The target is alkyl hydroperoxide reductase subunit F from Acinetobacter, and the sequence used here may represent a single domain of it. The site is a mainly helical surface, rich in leucine and bordered by polar side chains, together with a loop near the end of the chain.

Target sequence: MLDTNTSAQLKTLLERLESPIEIVASLNGSDKSDKIKELVTEIAALSDQVTARFDGQNDRKPSFGIAKVGEQPRVFFAGLPMGHEFTSLILALLQVSGLCTESF

The binder is an antibody Fv, which starts as: VH: QVQLVQSGAEVKKPGASVKVSCKASGYTFTDYIINWMRQAPGQGLEWMGWINPGSGDTTYADKFQGRVTFTLDTSISTAYMELSRLRSDDTAVYYCARNLAPWLLVLGYWGQGTLVTVSS VL: DVVMTQSPLSLPVTLGQPASISCRSSQSPPRPYEYLLNHWYLQKPGQSPQLLIYLVSFRASGVPDRFSGSGSGTDFTLKISRVEAEDVGVYYCMQSLHGTATFGQGTKLEIK

The predicted pose of the binder on its target:
């Protein structure tokens, strides 16, 4: 799903994650669920600080959430992020890990 | 190696138009957005808009809407910026710049700039 | 319209000393993580601008680690831990929210 240039760029960005993060997908049997599973799996493969699980119980399906490991998801996507939503996904991965957050 | 090479300096009279070219090399031209900026003498940077060479889509900053047009010649990997009805305060160095990534508006690679002087 | 406000506009610094430049956005982003769409450029005398920091804190290729960026919400900071002569120029912050770009006014860094 990710092309070679995007994978390389994302791998570089994910080196700067400040905490391990987890992507939790809530899937149904749809084609969109299969594509979400593929995308999330590809992203997790780019960094050992990113894990994925597919046992999410969100009422909205298909969807996925992003969390620091050990915390509840803080950002949710209600479908396959395409176009400008892909930028939002990458920003969310970075932000949830704590990147560039100064003390509150 | 990504390069953006712009056309040479121009001197124009008020009311004329100018067309600046930006020739790209070292990457697949249609994969990355080209932005246009300008900088009046002694002043800051001002974003004018962008063109997507893959789709032909454009976005123009409100200030330039109606006076600026971005075009392409993909056969020679070249973007163009045309500014019409020139005024003396359009005197500036004009820059093209490519996005760092297809999905991220960050001006990663810049042309050398083109001085446009508008005077009577 | 978003306005990006830099402070200070002029920054004389002694060689080897730290420097800090602030940038403030006039509007909070619609989504919390969109504050990351804040970047810094350096324009050295007589040159085109060059990318310095992107996504608040990522250094562009070839940028020394004495440059660092931070920020959240509407407030962003560029720091230089030890200013060198080659750091002279005008620093611009930029926000790329909503598929458009807005520059700050610039901060001229000079060696005193």
């Amino acid at each position: 799903m990710l092309d070679t240039n995007t994978s390389a760029q994302l791998k570089t960005l994910l080196e700067r994650l400040e905490s391990p993060i987890e992507i939790v997908a809530s899937l149904n049997g749809s084609d969109k669920s299969d594509k979400i599973k593929e995308l999330v799996t590809e992203i997790a493969a780019l960094s050992d600080q990113v894990t994925a699980r597919f046992d999410g119980q969100n009422d909205r399906k298909p969807s996925f959430g992003i969390a620091k490991v050990g915390e509840q998801p803080r950002v949710f996507f209600a479908g396959l992020p395409m176009g400008h939503e892909f930028t939002s996904l990458i920003l969310a991965l970075l932000q949830v890990s704590g990147l560039c957050t100064e003390s509150f | 190696q990504v390069q953006l090479v712009q056309s040479g300096a121009e001197v124009k009279k008020p009311g004329a138009s100018v067309k600046v070219s930006c020739k790209a090399s070292g990457y697949t031209f249609t994969d990355y957005i080209i932005n246009w900026m300008r900088q009046a003498p002694g002043q800051g940077l001002e974003w004018m808009g962008w063109i997507n060479p893959g789709s032909g889509d454009t976005t123009y900053a409100d200030k330039f809407q109606g006076r600026v047009t971005f075009t392409l010649d993909t056969s020679i990997s070249t973007a163009y910026m045309e500014l019409s009805r020139l005024r003396s305060d359009d005197t500036a160095v004009y820059y093209c710049a490519r996005n760092l990534a297809p999905w991220l508006l960050v001006l990663g690679y810049w042309g050398q700039g083109t001085l446009v002087t508008v005077s009577s | 319209d978003v306005v990006m406000t830099q402070s200070p506009l002029s920054l004389p610094v002694t060689l080897g000393q730290p420097a800090s430049i602030s940038c403030r956005s006039s509007q909070s982003p619609p989504r919390p993580y969109e504050y990351l769409l804040n970047h810094w450029y350096l324009q050295k005398p007589g040159q085109s601008p060059q990318l310095l920091i992107y996504l608040v804190s990522f250094r562009a290729s070839g940028v020394p680690d004495r440059f660092s960026g931070s920020g959240s919400g509407t407030d962003f900071t560029l720091k230089i831990s030890r200013v060198e002569a080659e750091d002279v120029g005008v620093y611009y912050c930029m926000q790329s929210l909503h598929g458009t770009a807005t520059f700050g006014q610039g901060t001229k860094l000079e060696i005193k």

All structures and effects on binding described here are computed rather than measured. Residues are numbered sequentially along each chain, and those of the antibody are marked heavy or light. Each step mutates the running best, initially the starting design, and is compared with it.

## Step 1: Heavy W103H with light R31Y+V56Y

Heavy Trp103, in CDR-H3, lies against target Leu13, Phe86, Thr87 and Ile90 and makes a backbone hydrogen bond to Thr87. Light Arg31 forms a salt bridge with target Glu85 and a hydrogen bond with Ser88, while light Val56 touches target Cys100.

With all three replaced, predicted affinity is far lower, and the variant cannot be placed reliably on the target. Histidine probably covers the hydrophobic patch less well than tryptophan, but any of the mutations may contribute.

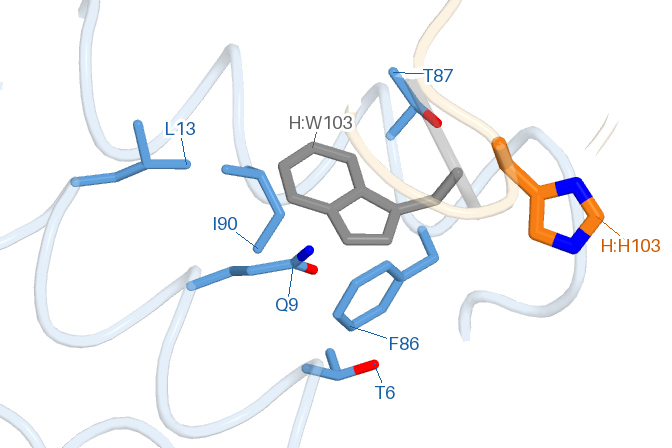
Heavy W103H, laid onto the earlier design's pose near target Leu13, Phe86, Thr87 and Ile90, with the old side chain gray, the new one orange and target residues blue. The close-ups each come from a single predicted structure, whose polar contacts are dashed; the description keeps to bonds found in a majority of the models.

## Step 2: Heavy Y32N+P102L with light R31G

Heavy Tyr32 grazes target Asn5 and Gln9, heavy Pro102 just reaches the same glutamine, and light Arg31 bonds to target Glu85 and Ser88.

The combination lowers predicted affinity and yields no dependable model of the complex. Glycine cannot make the arginine's polar contacts and may loosen CDR-L1, although its effect cannot be separated from those of the heavy mutations.

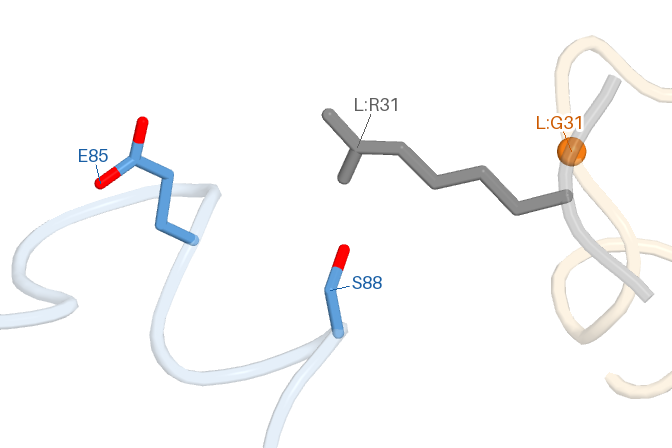
Light R31G beside target Glu85 and Ser88.

## Step 3: Light V56E

Light Val56, in CDR-L2, rests its small nonpolar side chain against target Cys100.

Predicted affinity is lower with glutamate, whose contacts remain uncertain. A likely cost is that the carboxylate must shed water to occupy a spot suited to hydrocarbon.

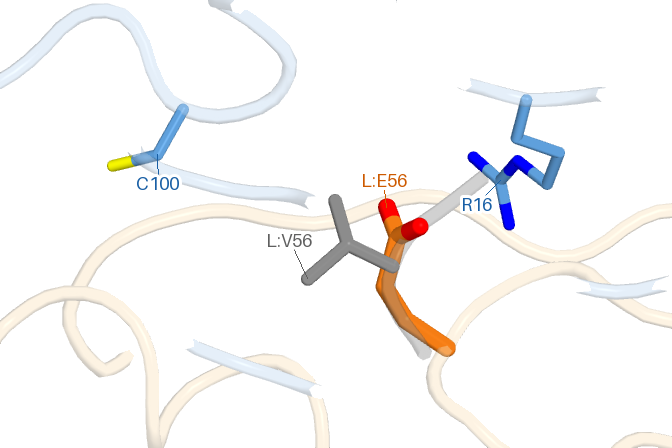
Light V56E with target Arg16 and Cys100.

## Step 4: Light P30L+P32S+N38R

Light Pro30, Pro32 and Asn38 all belong to CDR-L1, and none keeps a lasting contact with the target.

Predicted affinity is higher, and this variant becomes the running best. Light Ser32 hydrogen-bonds to target Gln95 and touches Phe104, light Arg38 brushes target Cys100, and light Leu30 finds no regular partner. Meanwhile, light Arg31 loses its bonds to target Glu85 and Ser88, and light Tyr35 loses one to the backbone of target Leu99. Removing two prolines may let the loop settle differently, but no single mutation can be credited.

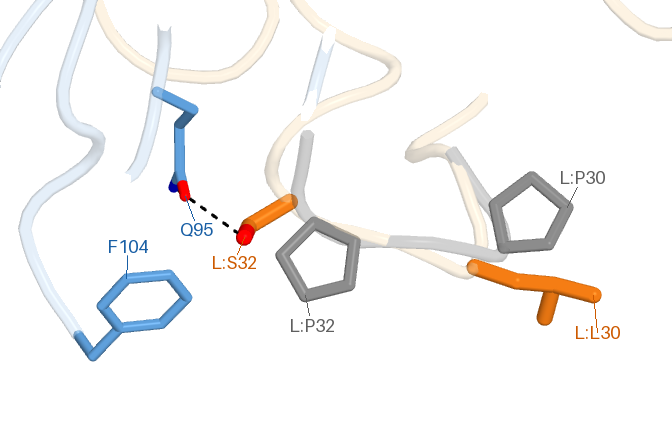
Light P30L+P32S with target Gln95 and Phe104.

## Step 5: Heavy A101Q

Heavy Ala101, in CDR-H3, makes only glancing contact with target Gln9.

Glutamine gives lower predicted affinity, even though it lies more fully against Gln9. The added contact may not repay the cost of immobilizing and partly desolvating a flexible polar side chain.

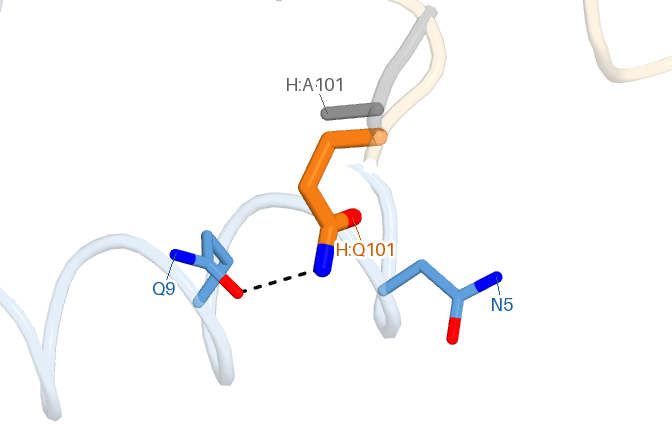
Heavy A101Q near target Asn5 and Gln9.

## Step 6: Heavy L105F

Heavy Leu105 also sits in CDR-H3, but has no persistent contact with the target.

The mutation raises predicted affinity and is carried forward. Heavy Phe105 does not engage the target either, so direct contacts do not explain the gain. The ring might support the loop from within the antibody.

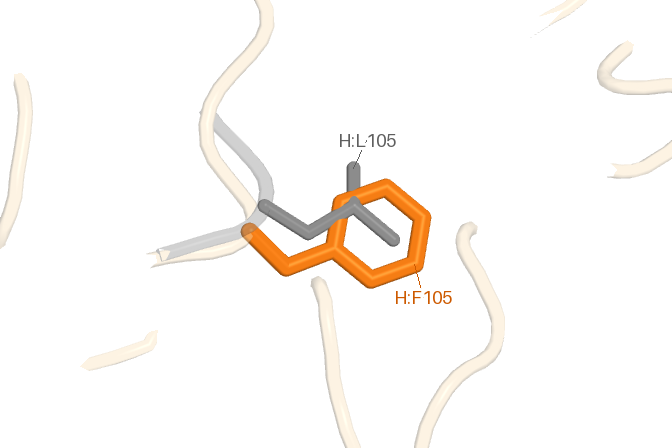
Heavy L105F, with no target residue close enough to draw.

## Step 7: Light T100I

Light Thr100, in CDR-L3, does not consistently reach the target.

Predicted affinity is essentially unchanged, and the running best keeps threonine. Isoleucine likewise stays out of contact, so its extra hydrophobic surface presumably has nothing on the target to cover.

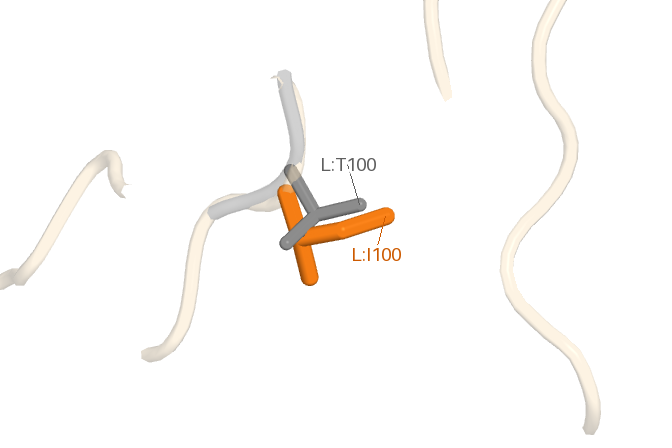
Light T100I, with no target residue nearby.

## Step 8: Heavy W103V

In the running best, heavy Trp103 contacts target Leu10, Leu13, Phe86, Thr87 and Ile90, with a hydrogen bond to Gln9 and a backbone hydrogen bond to Thr87.

Valine leaves predicted affinity far lower, and no trustworthy bound arrangement emerges. Here the loss traces to this position alone. The indole probably matters because it spans a broad patch between helices while offering a hydrogen bond donor. Neither valine nor the histidine of step 1 has that breadth.

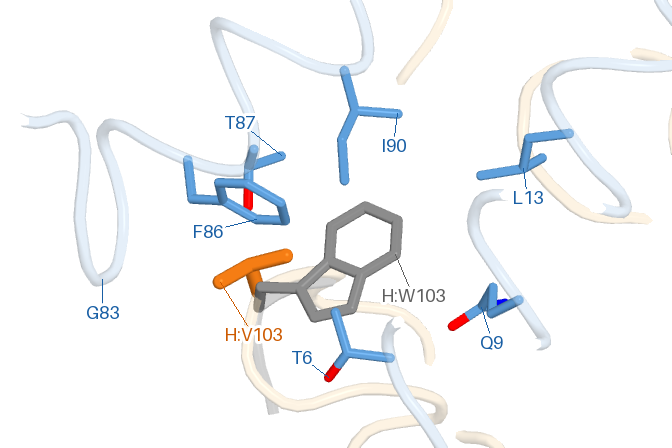
Heavy W103V among target Gln9, Leu13, Phe86, Thr87 and Ile90.

## Step 9: Light L55W

Light Leu55, in CDR-L2, meets target Leu13.

Predicted affinity is far lower with tryptophan. The new ring reaches target Leu13, Thr87, Ile90, Leu91 and Leu94, but its neighbors give way. Heavy Trp103 loses its packing against target Thr87 and Ile90 while gaining some against Gln9, and light Leu36 parts from target Leu94. The two tryptophans appear to compete for one surface, so the new contacts displace a fit that was already favorable.

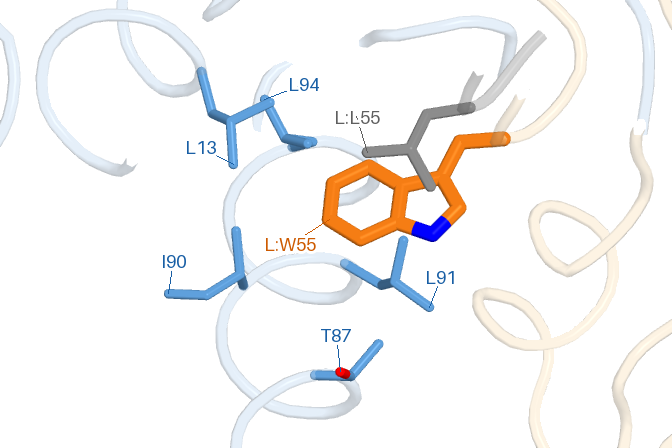
Light L55W with target Leu13, Thr87, Ile90, Leu91 and Leu94.

## Step 10: Heavy N52D

Heavy Asn52, in CDR-H2, has no regular partner on the target.

Aspartate leaves predicted affinity about where it was and is not adopted. It too forms no lasting contact, and a similarly shaped side chain outside the interface plausibly matters little, despite its charge.

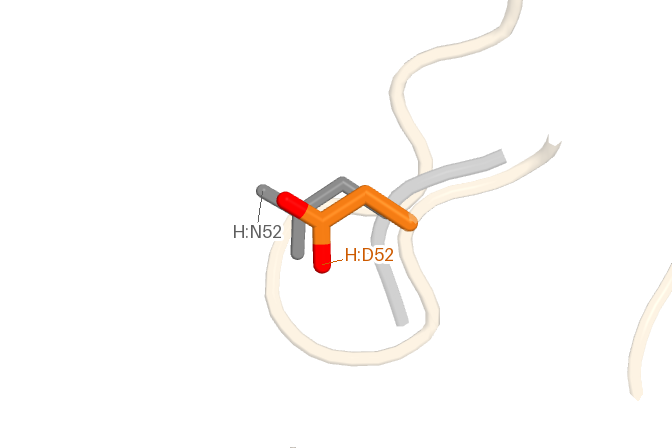
Heavy N52D, with no target residue within drawing range.

## Step 11: Light L37F+V56L+F58M

Light Leu37 touches target Leu91, and light Val56 touches target Cys100. Light Phe58 nestles among target Leu13, Arg16, Leu94 and Leu99.

Together the mutations give far lower predicted affinity and leave the binding geometry unresolved. All three replacements are hydrophobic, which suggests that shape matters as well as nonpolar character. Their individual shares of the loss are unknown.

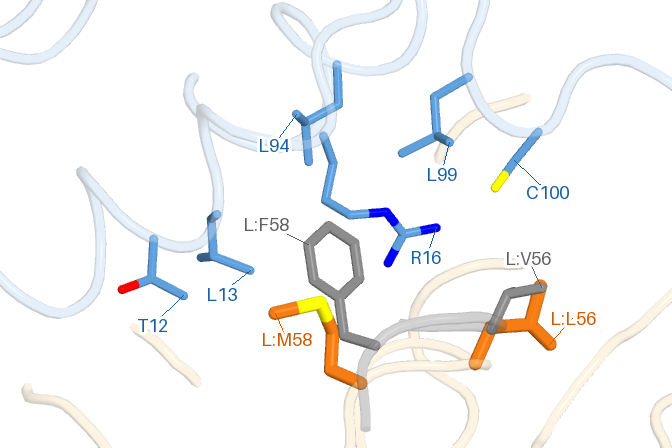
Light V56L+F58M with target Leu13, Arg16, Leu94, Leu99 and Cys100.

## Step 12: Light F58P

The ring of light Phe58, in CDR-L2, bridges target Leu13 and Arg16 on one side and Leu94 and Leu99 on the other.

With proline, predicted affinity is far lower. Of those partners, light Pro58 keeps only Arg16. Heavy Trp103 also loses target Leu10, and light Leu36 loses target Leu94 and Cys100, although light Leu55 gains target Leu91. Proline likely leaves the leucines uncovered, and its constrained backbone may disturb the surrounding fit.

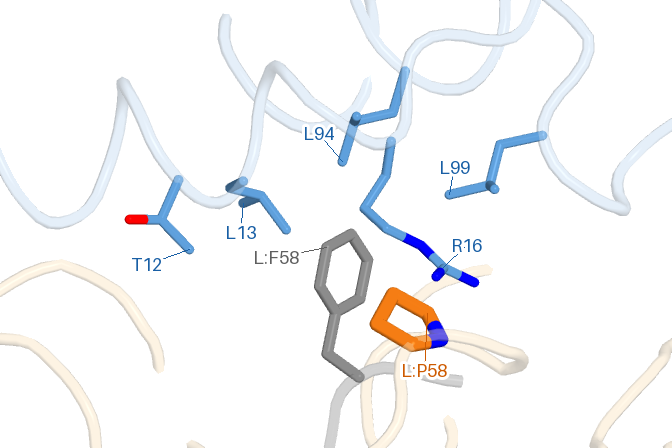
Light F58P beside target Leu13, Arg16, Leu94 and Leu99.

## Step 13: Light L37I

Light Leu37, in CDR-L1, leans against target Leu91.

Its isomer gives lower predicted affinity. Light Ile37 still meets target Leu91, as light Leu55 now does, but light Leu36 loses target Leu94. Moving the branch point closer to the backbone may unsettle this closely fitted cluster.

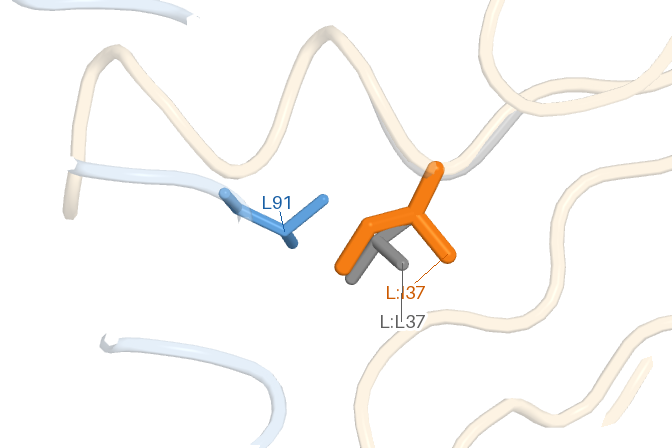
Light L37I next to target Leu91.

## Step 14: Heavy P102S

Heavy Pro102 directly precedes the CDR-H3 tryptophan and, in the running best, holds no stable contact with the target.

Serine brings higher predicted affinity and joins the running best. It only skims target Thr6, which hardly accounts for the gain. A freer backbone or a small polar side chain may suit the loop. Leucine also removed this proline in step 2, but the accompanying mutations obscure that comparison.

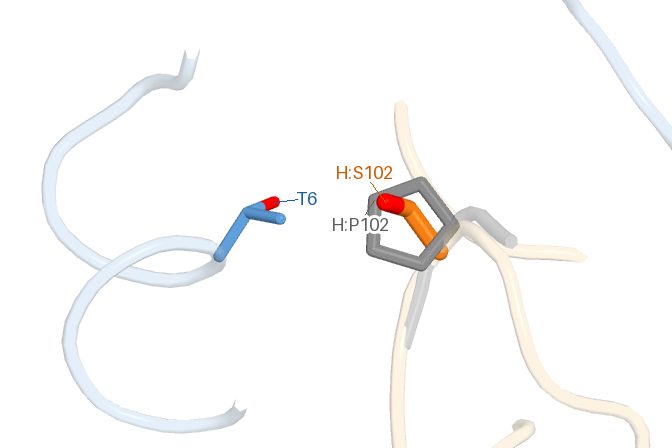
Heavy P102S near target Thr6.

## Step 15: Light L55V

Light Leu55 still lies against target Leu13.

Shortening it to valine lowers predicted affinity. Light Val55 no longer reaches Leu13 and only grazes target Leu91 and Leu94. Light Tyr35 and Leu36 lose target Glu102 and Leu94, respectively, while light Ser32 gains a backbone hydrogen bond to target Gln95. Taken with step 9, this suggests a narrow size range, with valine too short and tryptophan too bulky.

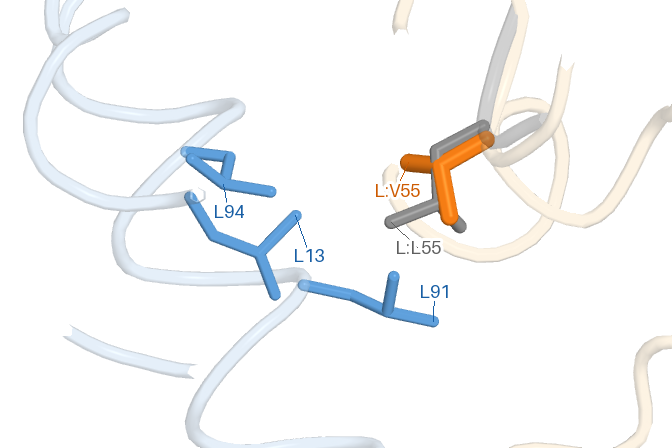
Light L55V with target Leu13, Leu91 and Leu94.

## Step 16: Heavy Y32N with light S32K+L36S

Heavy Tyr32 has marginal contact with target Asn5, as does light Ser32 with target Gln95 and Glu102. Light Leu36 fits against target Leu91, Leu94 and Cys100.

The variant has far lower predicted affinity. Heavy Asn32 is out of contact, light Lys32 meets target Phe104, and light Ser36 scarcely reaches target Leu91. Light Tyr54 and Leu55 both lose target Leu13, with Leu55 moving onto Leu91. Replacing a leucine with serine in hydrophobic surroundings is the likeliest cause, though that mutation is not tested alone.

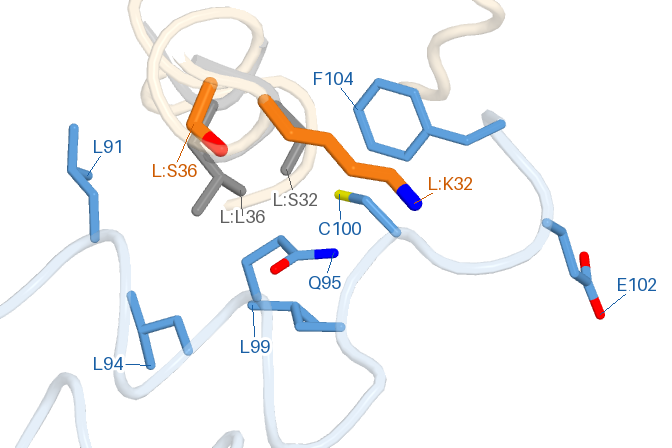
Light S32K+L36S with target Leu91, Leu94, Gln95, Cys100, Glu102 and Phe104.

## Step 17: Light S32P

This mutation restores the starting proline in place of light Ser32, which lightly contacts target Gln95 and Glu102.

Predicted affinity holds about level, so the running best retains serine. Light Pro32 rests against target Gln95, and light Leu55 picks up target Leu91. Serine therefore seems dispensable in this background, hinting that the gain in step 4 owes more to light P30L, N38R or both.

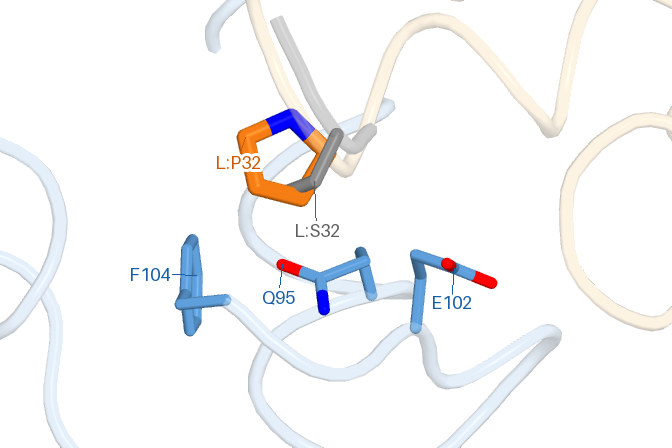
Light S32P near target Gln95, Glu102 and Phe104.

## Step 18: Light Y33A

Light Tyr33, in CDR-L1, lies along a target helix, covering Ser88, Leu91, Ala92 and Gln95.

Alanine makes predicted affinity lower. It keeps contact with target Leu91 and Gln95 but not Ser88 or Ala92, so the ring's value probably lies in covering successive turns of the helix.

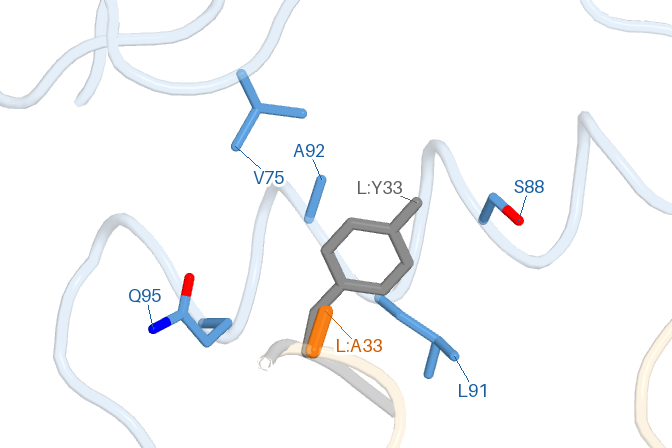
Light Y33A with target Val75, Ser88, Leu91, Ala92 and Gln95.

## The resulting design

The best design overall is the one from step 14, carrying heavy P102S+L105F and light P30L+P32S+N38R. Its predicted affinity is far higher than that of the starting design, and its interface is modelled with confidence.

Final sequence: VH: QVQLVQSGAEVKKPGASVKVSCKASGYTFTDYIINWMRQAPGQGLEWMGWINPGSGDTTYADKFQGRVTFTLDTSISTAYMELSRLRSDDTAVYYCARNLASWLFVLGYWGQGTLVTVSS VL: DVVMTQSPLSLPVTLGQPASISCRSSQSPLRSYEYLLRHWYLQKPGQSPQLLIYLVSFRASGVPDRFSGSGSGTDFTLKISRVEAEDVGVYYCMQSLHGTATFGQGTKLEIK

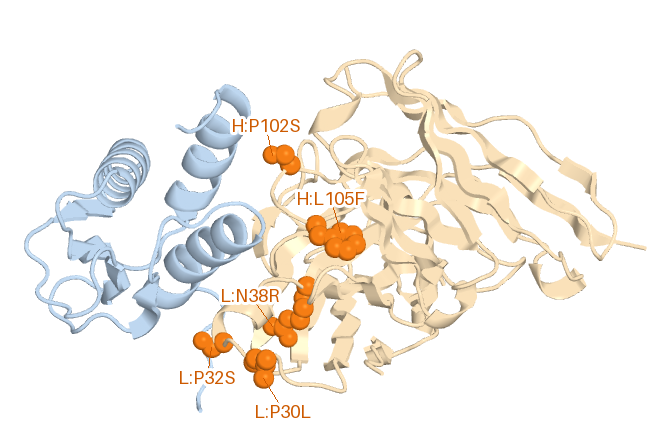
The whole final complex, with the target pale blue, the binder pale orange and side chains that differ from the start as orange spheres.

## What the target asks of a binder

The predictions favor large aromatic side chains at three positions. Tryptophan at heavy 103 covers target Leu10, Leu13, Phe86 and Ile90 and hydrogen-bonds to Gln9 and Thr87. Phenylalanine at light 58 joins target Leu13, Arg16, Leu94 and Leu99, while neighboring light Ser57 hydrogen-bonds to Arg16. Tyrosine at light 33 covers the target helix from Ser88 to Gln95.

Around these rings, closely sized aliphatic residues are preferred: leucine at light 37 and 55, facing target Leu91 and Leu13, and probably leucine at light 36 and valine at light 56, both near target Cys100. The models disfavor shrinking the aromatics, crowding heavy Trp103 from light 55, putting β-branched residues at light 37 or 55, adding negative charge at light 56, and extending heavy Ala101 to glutamine.

The gains in predicted affinity all come from CDR-H3 and CDR-L1 positions that had little or no target contact. The predictions thus favor preserving the hydrophobic center of the interface and varying the loop residues that flank it.